Substitutions in a minibinder against a head decoration protein

The target is a head decoration protein from Zooshikellaceae, or possibly one domain of it: MIADSQHHSIAAQPIIITGNQPITTVTVTIAKGQKLKPYSVLGRDNKGQYRLSDKNANDGSEVPDCVLPYAMDTTSKETTAGVYTSICLNPAILQLGPGHTTDTVFQPLRERGILLQAPSIF

The starting design is a minibinder of 63 residues: SPELVIKFHIFKARSQNLIYLLRYYVETGKFSPRRARYLRRQYERIQRDLEEIVAELAEAAAQ

This is the structural model for those sequences.
């Protein structure tokens, strides 16, 4: 029996980290002009900057590379951000760019150390 | 700093998992000594994450 305020907070939150994969991070530059939600899947462009991975891009950023765990707005200028390079995540929390699905990002992310696994209760 | 921000998000994600798991045990009654030990280990990991964040905040505030 949980109070309504606890229900709103707890019940609405999905499980995010789903395994014991060691977590590694790096700081990267996010390209100008991005409005990113938490857990956006990013790709690295030909200038070494990161943006939401669009499967139809042709600058290298079409290949999923890392995951940004927080919101970011770079409309005005490029900005640095911390991103996950190794982690195990619930695929349901990912924000995918145009043309991408869980299936299309699974293998590229796995090759980089980001595993996608559904949550399970111990 | 981006390094501190991402440490906060790791702490947040682990805490959300622990709360979800604890709620599950409370609502279902599926407790056991093994599950209690698991919860304690997860809490200890979260405690370390928090202490690391707080130490960095305190160091930054002293400068």
């Amino acid at each position: 029996m949980i109070a309504d305020s606890q229900h709103h907070s707890i019940a609405a939150q999905p499980i995010i980290i789903t395994g014991n994969q060691p977590i590694t991070t790096v700081t990267v530059t996010i390209a100008k002009g991005q409005k990113l939600k938490p857990y956006s899947v990013l790709g690295r462009d030909n200038k070494g900057q990161y943006r939401l991975s669009d499967k139809n891009a042709n600058d290298g950023s079409e290949v999923p590379d890392c995951v940004l765990p927080y919101a970011m707005d770079t409309t005005s200028k490029e900005t640095t951000a911390g991103v996950y390079t190794s982690i195990c995540l619930n695929p349901a929390i990912l924000q995918l760019g145009p043309g991408h699905t869980t299936d299309t990002v699974f293998q590229p992310l796995r090759e980089r150390g980001i595993l996608l696994q559904a949550p399970s209760i111990f | 700093s981006p390094e501190l921000v991402i440490k906060f998000h790791i702490f947040k994600a682990r805490s959300q998992n622990l709360i979800y798991l604890l709620r599950y045990y409370v609502e279902t009654g599926k407790f056991s000594p093994r599950r209690a030990r698991y919860l304690r280990r997860q809490y200890e990991r979260i405690q370390r994450d928090l202490e690391e964040i707080v130490a960095e905040l305190a160091e930054a505030a002293a400068q």

The binder's first helix runs across target strand residues, including T25, T27 and G82 to Y84, and the loops bearing I15 to I17, P69 and Y70. It continues toward the target's H7, I10 and I121, while the second helix meets the target's terminal F122.

All structures and effects on binding here are a model's informed guesses, not measurements. Each mutant is compared with the working design, the best so far, which is initially the starting design.

What does P2Q do at the start of the first helix? Predicted affinity decreases. Proline rests against target T27 and A81, whereas glutamine hydrogen bonds to T27 and T80 and leaves A81. Binder L21 gains contact with target I15, but binder E3 loses its hydrogen bond to T27, and binder H9 leaves target P69. The new polar contacts apparently do not repay these losses.

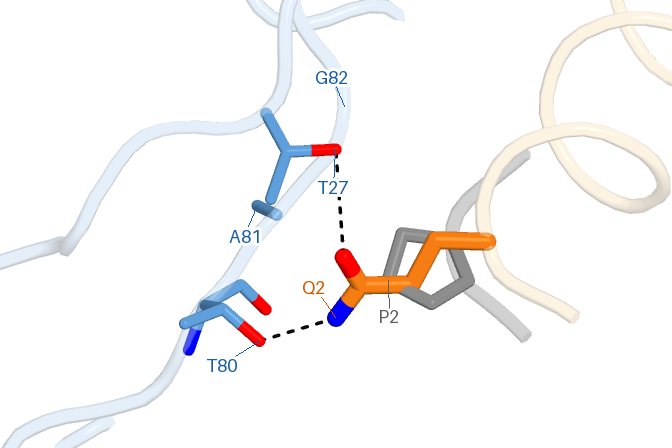
P2Q beside target T27, T80, A81 and G82, with the old side chain gray, the new one orange and target residues blue. Dashes in these pictures mark polar contacts in a single prediction; a bond that most other predictions lack is treated as absent in the text.

How does N17F, midway along that helix, fare? Predicted binding is much weaker. Asparagine touches target I15 and hydrogen bonds to the backbone of I16 and I17. Phenylalanine cannot make those bonds and only grazes I15 and I17, so the ring is probably too bulky to settle against this loop.

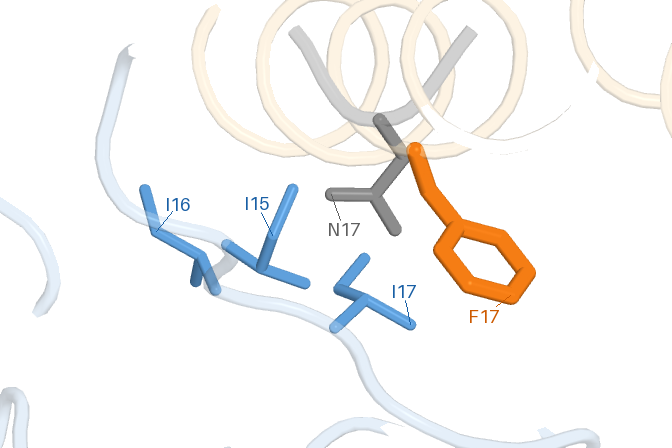
N17F with target I15, I16 and I17.

What happens with I6Q? The mutant is far less likely to bind, by the model. The binder's isoleucine lies among target T25, P69, G82, V83 and Y84, and with glutamine there is no reliable placement of the binder. A long, polar side chain may be hard to bury on this largely nonpolar patch.

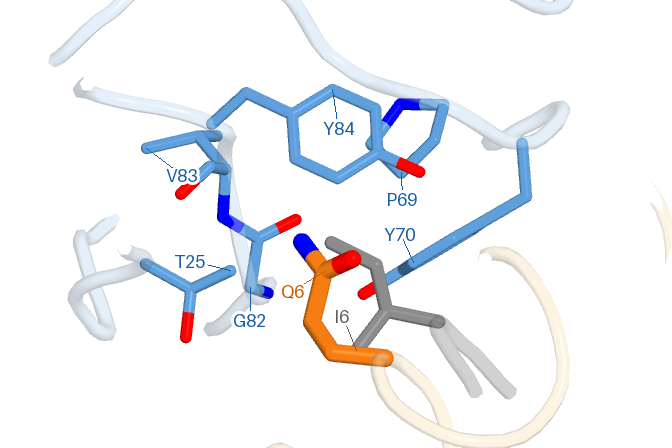
I6Q with target T25, P69, Y70, G82, V83 and Y84.

What about N17V? Predicted affinity is about the same, and N17 stays. Valine gives up the backbone hydrogen bonds and leans on target I17. Binder Q16 now touches target I15 and bonds to the backbone of P14, and binder P2 reaches target T80, though binder Y20 leaves target I121. These gains may offset the losses, and valine's tolerance suggests that size was phenylalanine's main problem.

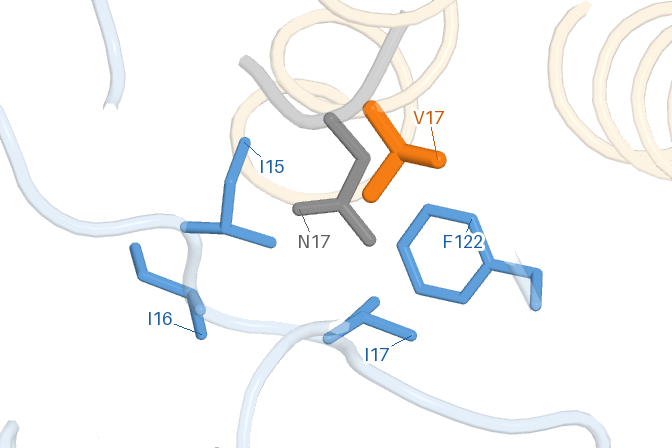
N17V with target I15, I16, I17 and F122.

What follows from I10A in the binder? Predicted affinity decreases sharply. Isoleucine nestles against target I23 and Y84, while the alanine mutant yields no dependable complex. A methyl group presumably cannot reach far enough to preserve this hydrophobic anchor.

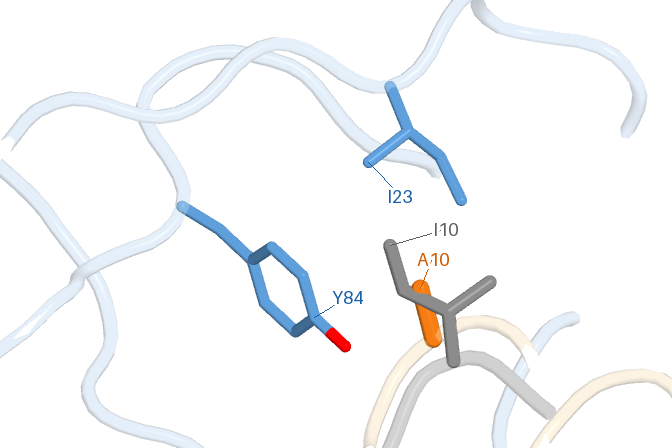
Binder I10A with target I23 and Y84.

How does I6V compare? Predicted binding is essentially unchanged, so the working design keeps I6. Valine still meets target T25, G82 and Y84 but no longer reaches P69 or V83. The full length of isoleucine seems unnecessary here.

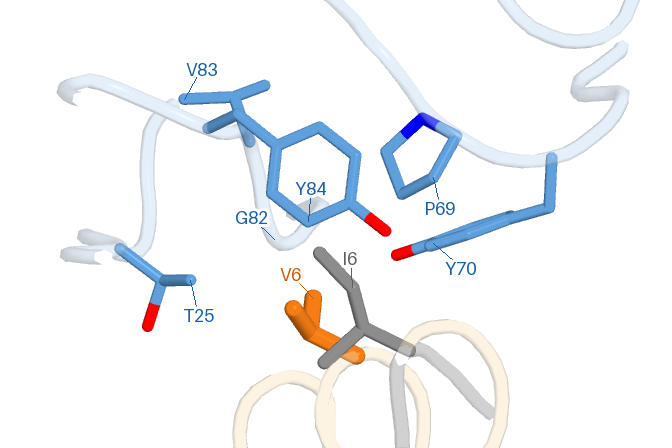
I6V with target T25, P69, Y70, G82, V83 and Y84.

What is the effect of Y38V, in the second helix? Predicted affinity holds about level, and the substitution is not kept. Tyrosine lies against target F122, which valine only brushes, while binder P2 picks up target T80. The pairing of aromatic rings appears to contribute little.

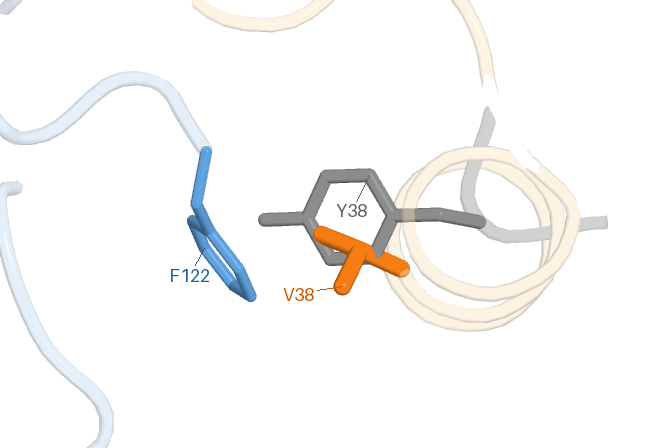
Y38V with target F122.

How does Y24I, late in the first helix, turn out? Predicted affinity is lower. Both side chains touch target I121, but binder Y20 loses its own contact there as binder P2 gains target T80. The same shifts accompanied N17V without a penalty, so the contacts do not readily explain this result.

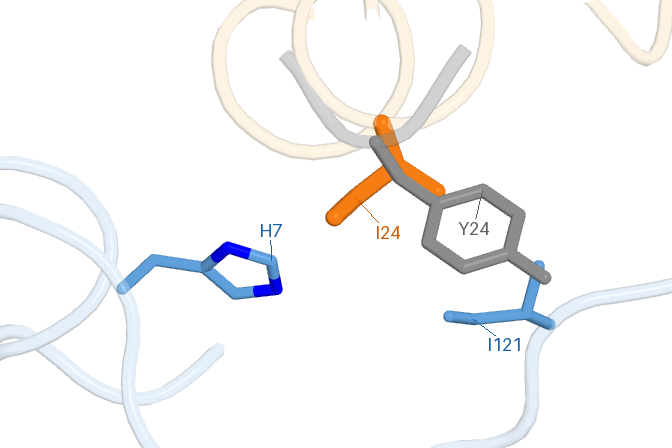
Y24I with target H7 and I121.

What does A13S change? Predicted binding is weaker. The binder's alanine sits against target I16 and I17. Serine keeps I17 and hydrogen bonds to target Y39, but loses I16. A hydroxyl probably suits this hydrophobic spot less well than a plain methyl group, even when it finds a partner.

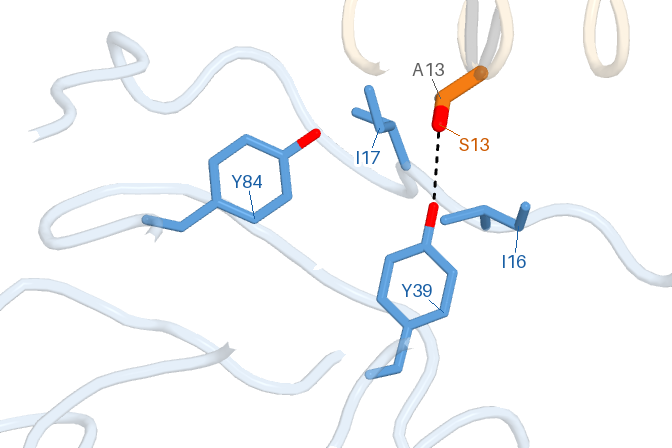
A13S with target I16, I17, Y39 and Y84.

What comes of I6A? Predicted affinity increases, and this mutant becomes the working design. Alanine touches target T25 and G82, gives up isoleucine's packing against P69, V83 and Y84, and gains a backbone hydrogen bond to Y84. Binder P2 reaches target T80, while binder E3 meets target V26 and bonds to the backbone of T27. Glycine leaves the target surface flat, and a side chain smaller even than valine may let the helix sit closer to it.

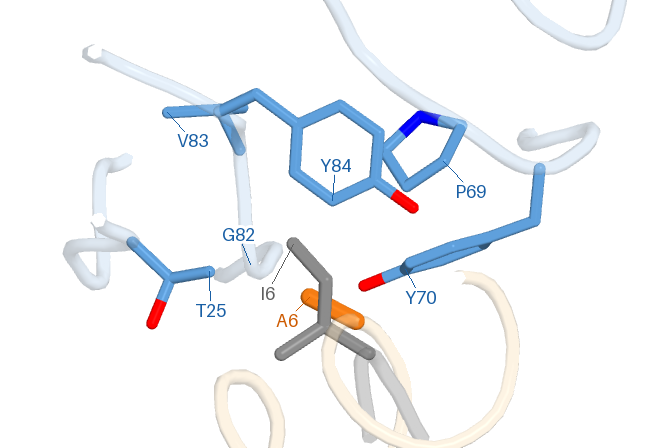
I6A with target T25, P69, Y70, G82, V83 and Y84.

With A6 in place, how does A13W do? Predicted affinity is far lower. Alanine fits against target I16 and I17, but with tryptophan the model cannot settle on a bound arrangement. There is probably no room for so large a ring, hydrophobic though it is.

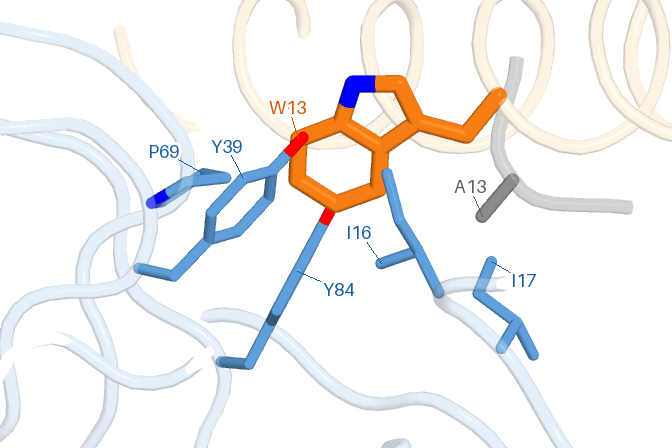
A13W with target I16, I17, Y39, P69 and Y84.

What does N17D bring? Predicted binding is stronger, and D17 joins A6 in the working design. Aspartate keeps asparagine's contact with target I15 and the hydrogen bonds to the I16 and I17 backbone, and adds packing against I16. Binder L21 also reaches I15, although the hydrogen bond from binder E3 to target T27 and the one from binder A6 to target Y84 are lost. A carboxylate accepts bonds well from backbone NH groups, which may explain its advantage over a similarly shaped amide.

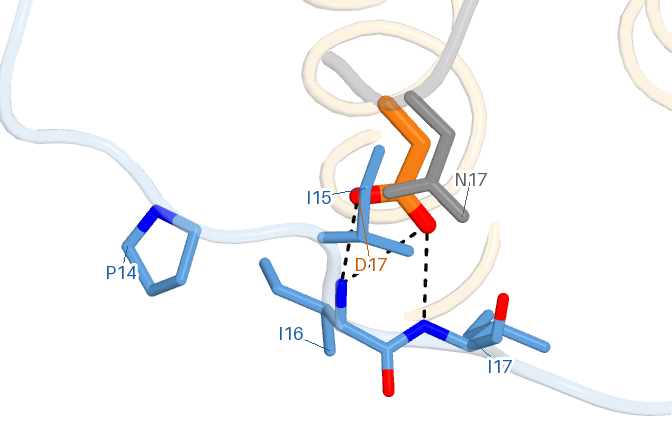
N17D with target P14, I15, I16 and I17.

What about K30R, in the loop between the binder's helices? Predicted affinity scarcely moves, and K30 remains. Lysine has no lasting contact with the target, and arginine only skims target A3. Exchanging positive side chains at the fringe of the interface seems to matter little.

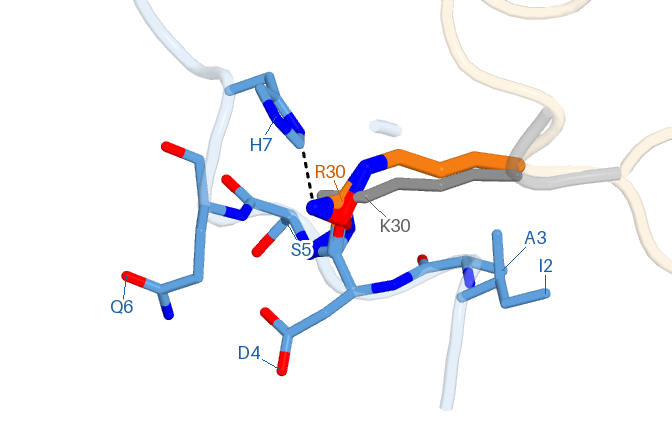
K30R, with the old binder laid onto the new pose, beside target I2, A3, D4, S5, Q6 and H7.

How does R23E, in the first helix, fare? The mutant is much less likely to bind, by the model. Arginine lies along target I10, whereas the shorter, negative glutamate hardly reaches target H7. Binder R35 loses its hydrogen bond to the target F122 backbone, and binder R45 loses its bond to target N20. At the other end, binder E3 and K7 engage target T25, and binder A6 regains its bond to target Y84. The binder may be shifting, though the effects of length and charge cannot be separated.

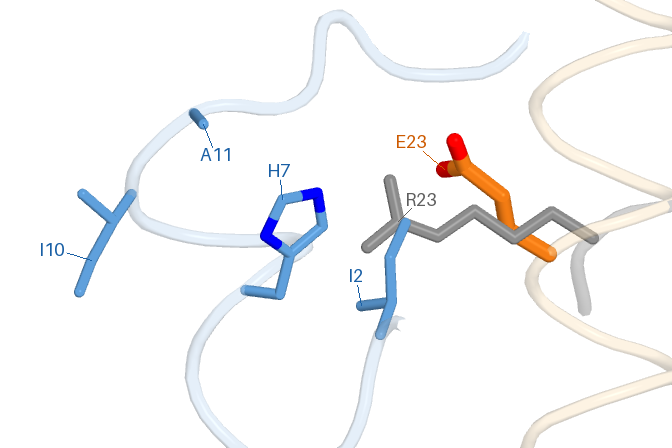
R23E with target I2, H7, I10 and A11.

What happens with V5T? Predicted binding stays much the same, and V5 is retained. Threonine has nearly the shape of valine and rests on target Y70 just as valine does. Shape may count for more than polarity here.

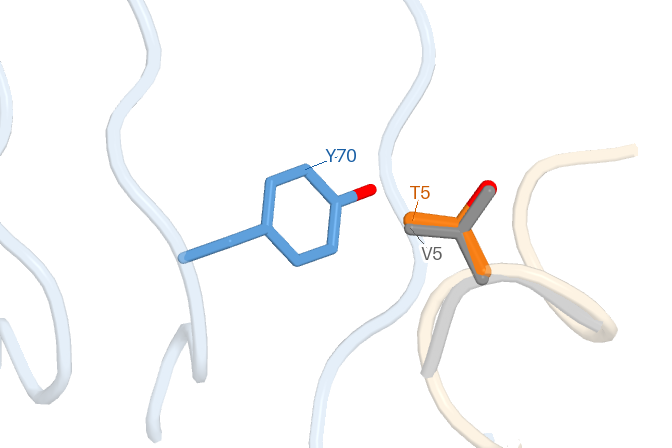
V5T with target Y70.

What does H9R do, one helical turn along? Predicted affinity decreases. Arginine keeps histidine's contacts with target P69 and Y70 and adds a hydrogen bond to the P69 backbone. However, binder I10 loses its backbone hydrogen bond to target Y84, suggesting that the longer side chain disturbs the neighboring anchor.

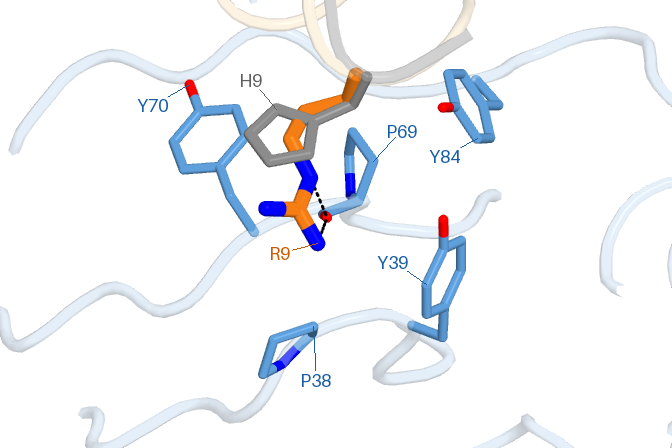
H9R with target P38, Y39, P69, Y70 and Y84.

And Y24F? Predicted affinity shows no real change, so Y24 stays. In this working design, neither tyrosine nor phenylalanine touches the target consistently, and the hydroxyl appears dispensable.

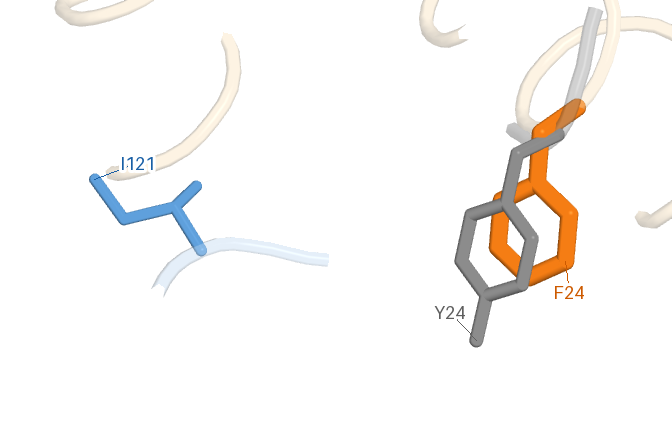
Y24F with target I121.

The best design overall carries I6A and N17D. Its interface is modelled with confidence, and its predicted affinity is far higher than that of the starting design.

Its sequence is: SPELVAKFHIFKARSQDLIYLLRYYVETGKFSPRRARYLRRQYERIQRDLEEIVAELAEAAAQ

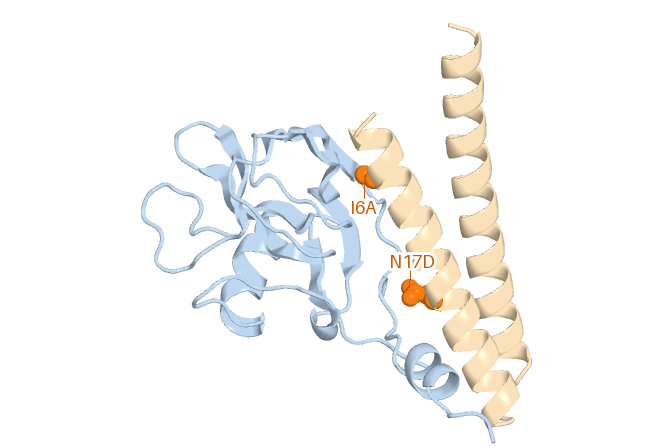
The whole final complex, with the target pale blue, the binder pale orange and the side chains that differ from the start as orange spheres.

What, then, does this target want from a binder? The predictions favor a close-fitting first helix with small and large side chains in particular places. Alanine is preferred at binder position 6, over target T25 and G82, and at position 13, against target I16 and I17. Between them, position 10 calls for a substantial hydrophobic side chain such as isoleucine to meet target I23 and Y84. Position 17 does best with aspartate, which bonds to the backbone of target I16 and I17.

Around this core, the predictions favor keeping binder P2 by target T27 and A81, H9 by target P69 and Y70, and R23 along target I10. Binder R35 and R45 add hydrogen bonds to target F122 and N20, though neither was substituted. Binder positions 5, 30 and 38 tolerate the changes tried, and position 24 accepts either tyrosine or phenylalanine, while isoleucine fared worse in the starting design.

The choices most disfavored in the binder are bulky rings at 13 or 17, glutamine at 6, alanine at 10 and glutamate at 23. An added hydrogen bond is no guarantee either: P2Q, A13S and H9R each bring new polar contacts, yet each has lower predicted affinity.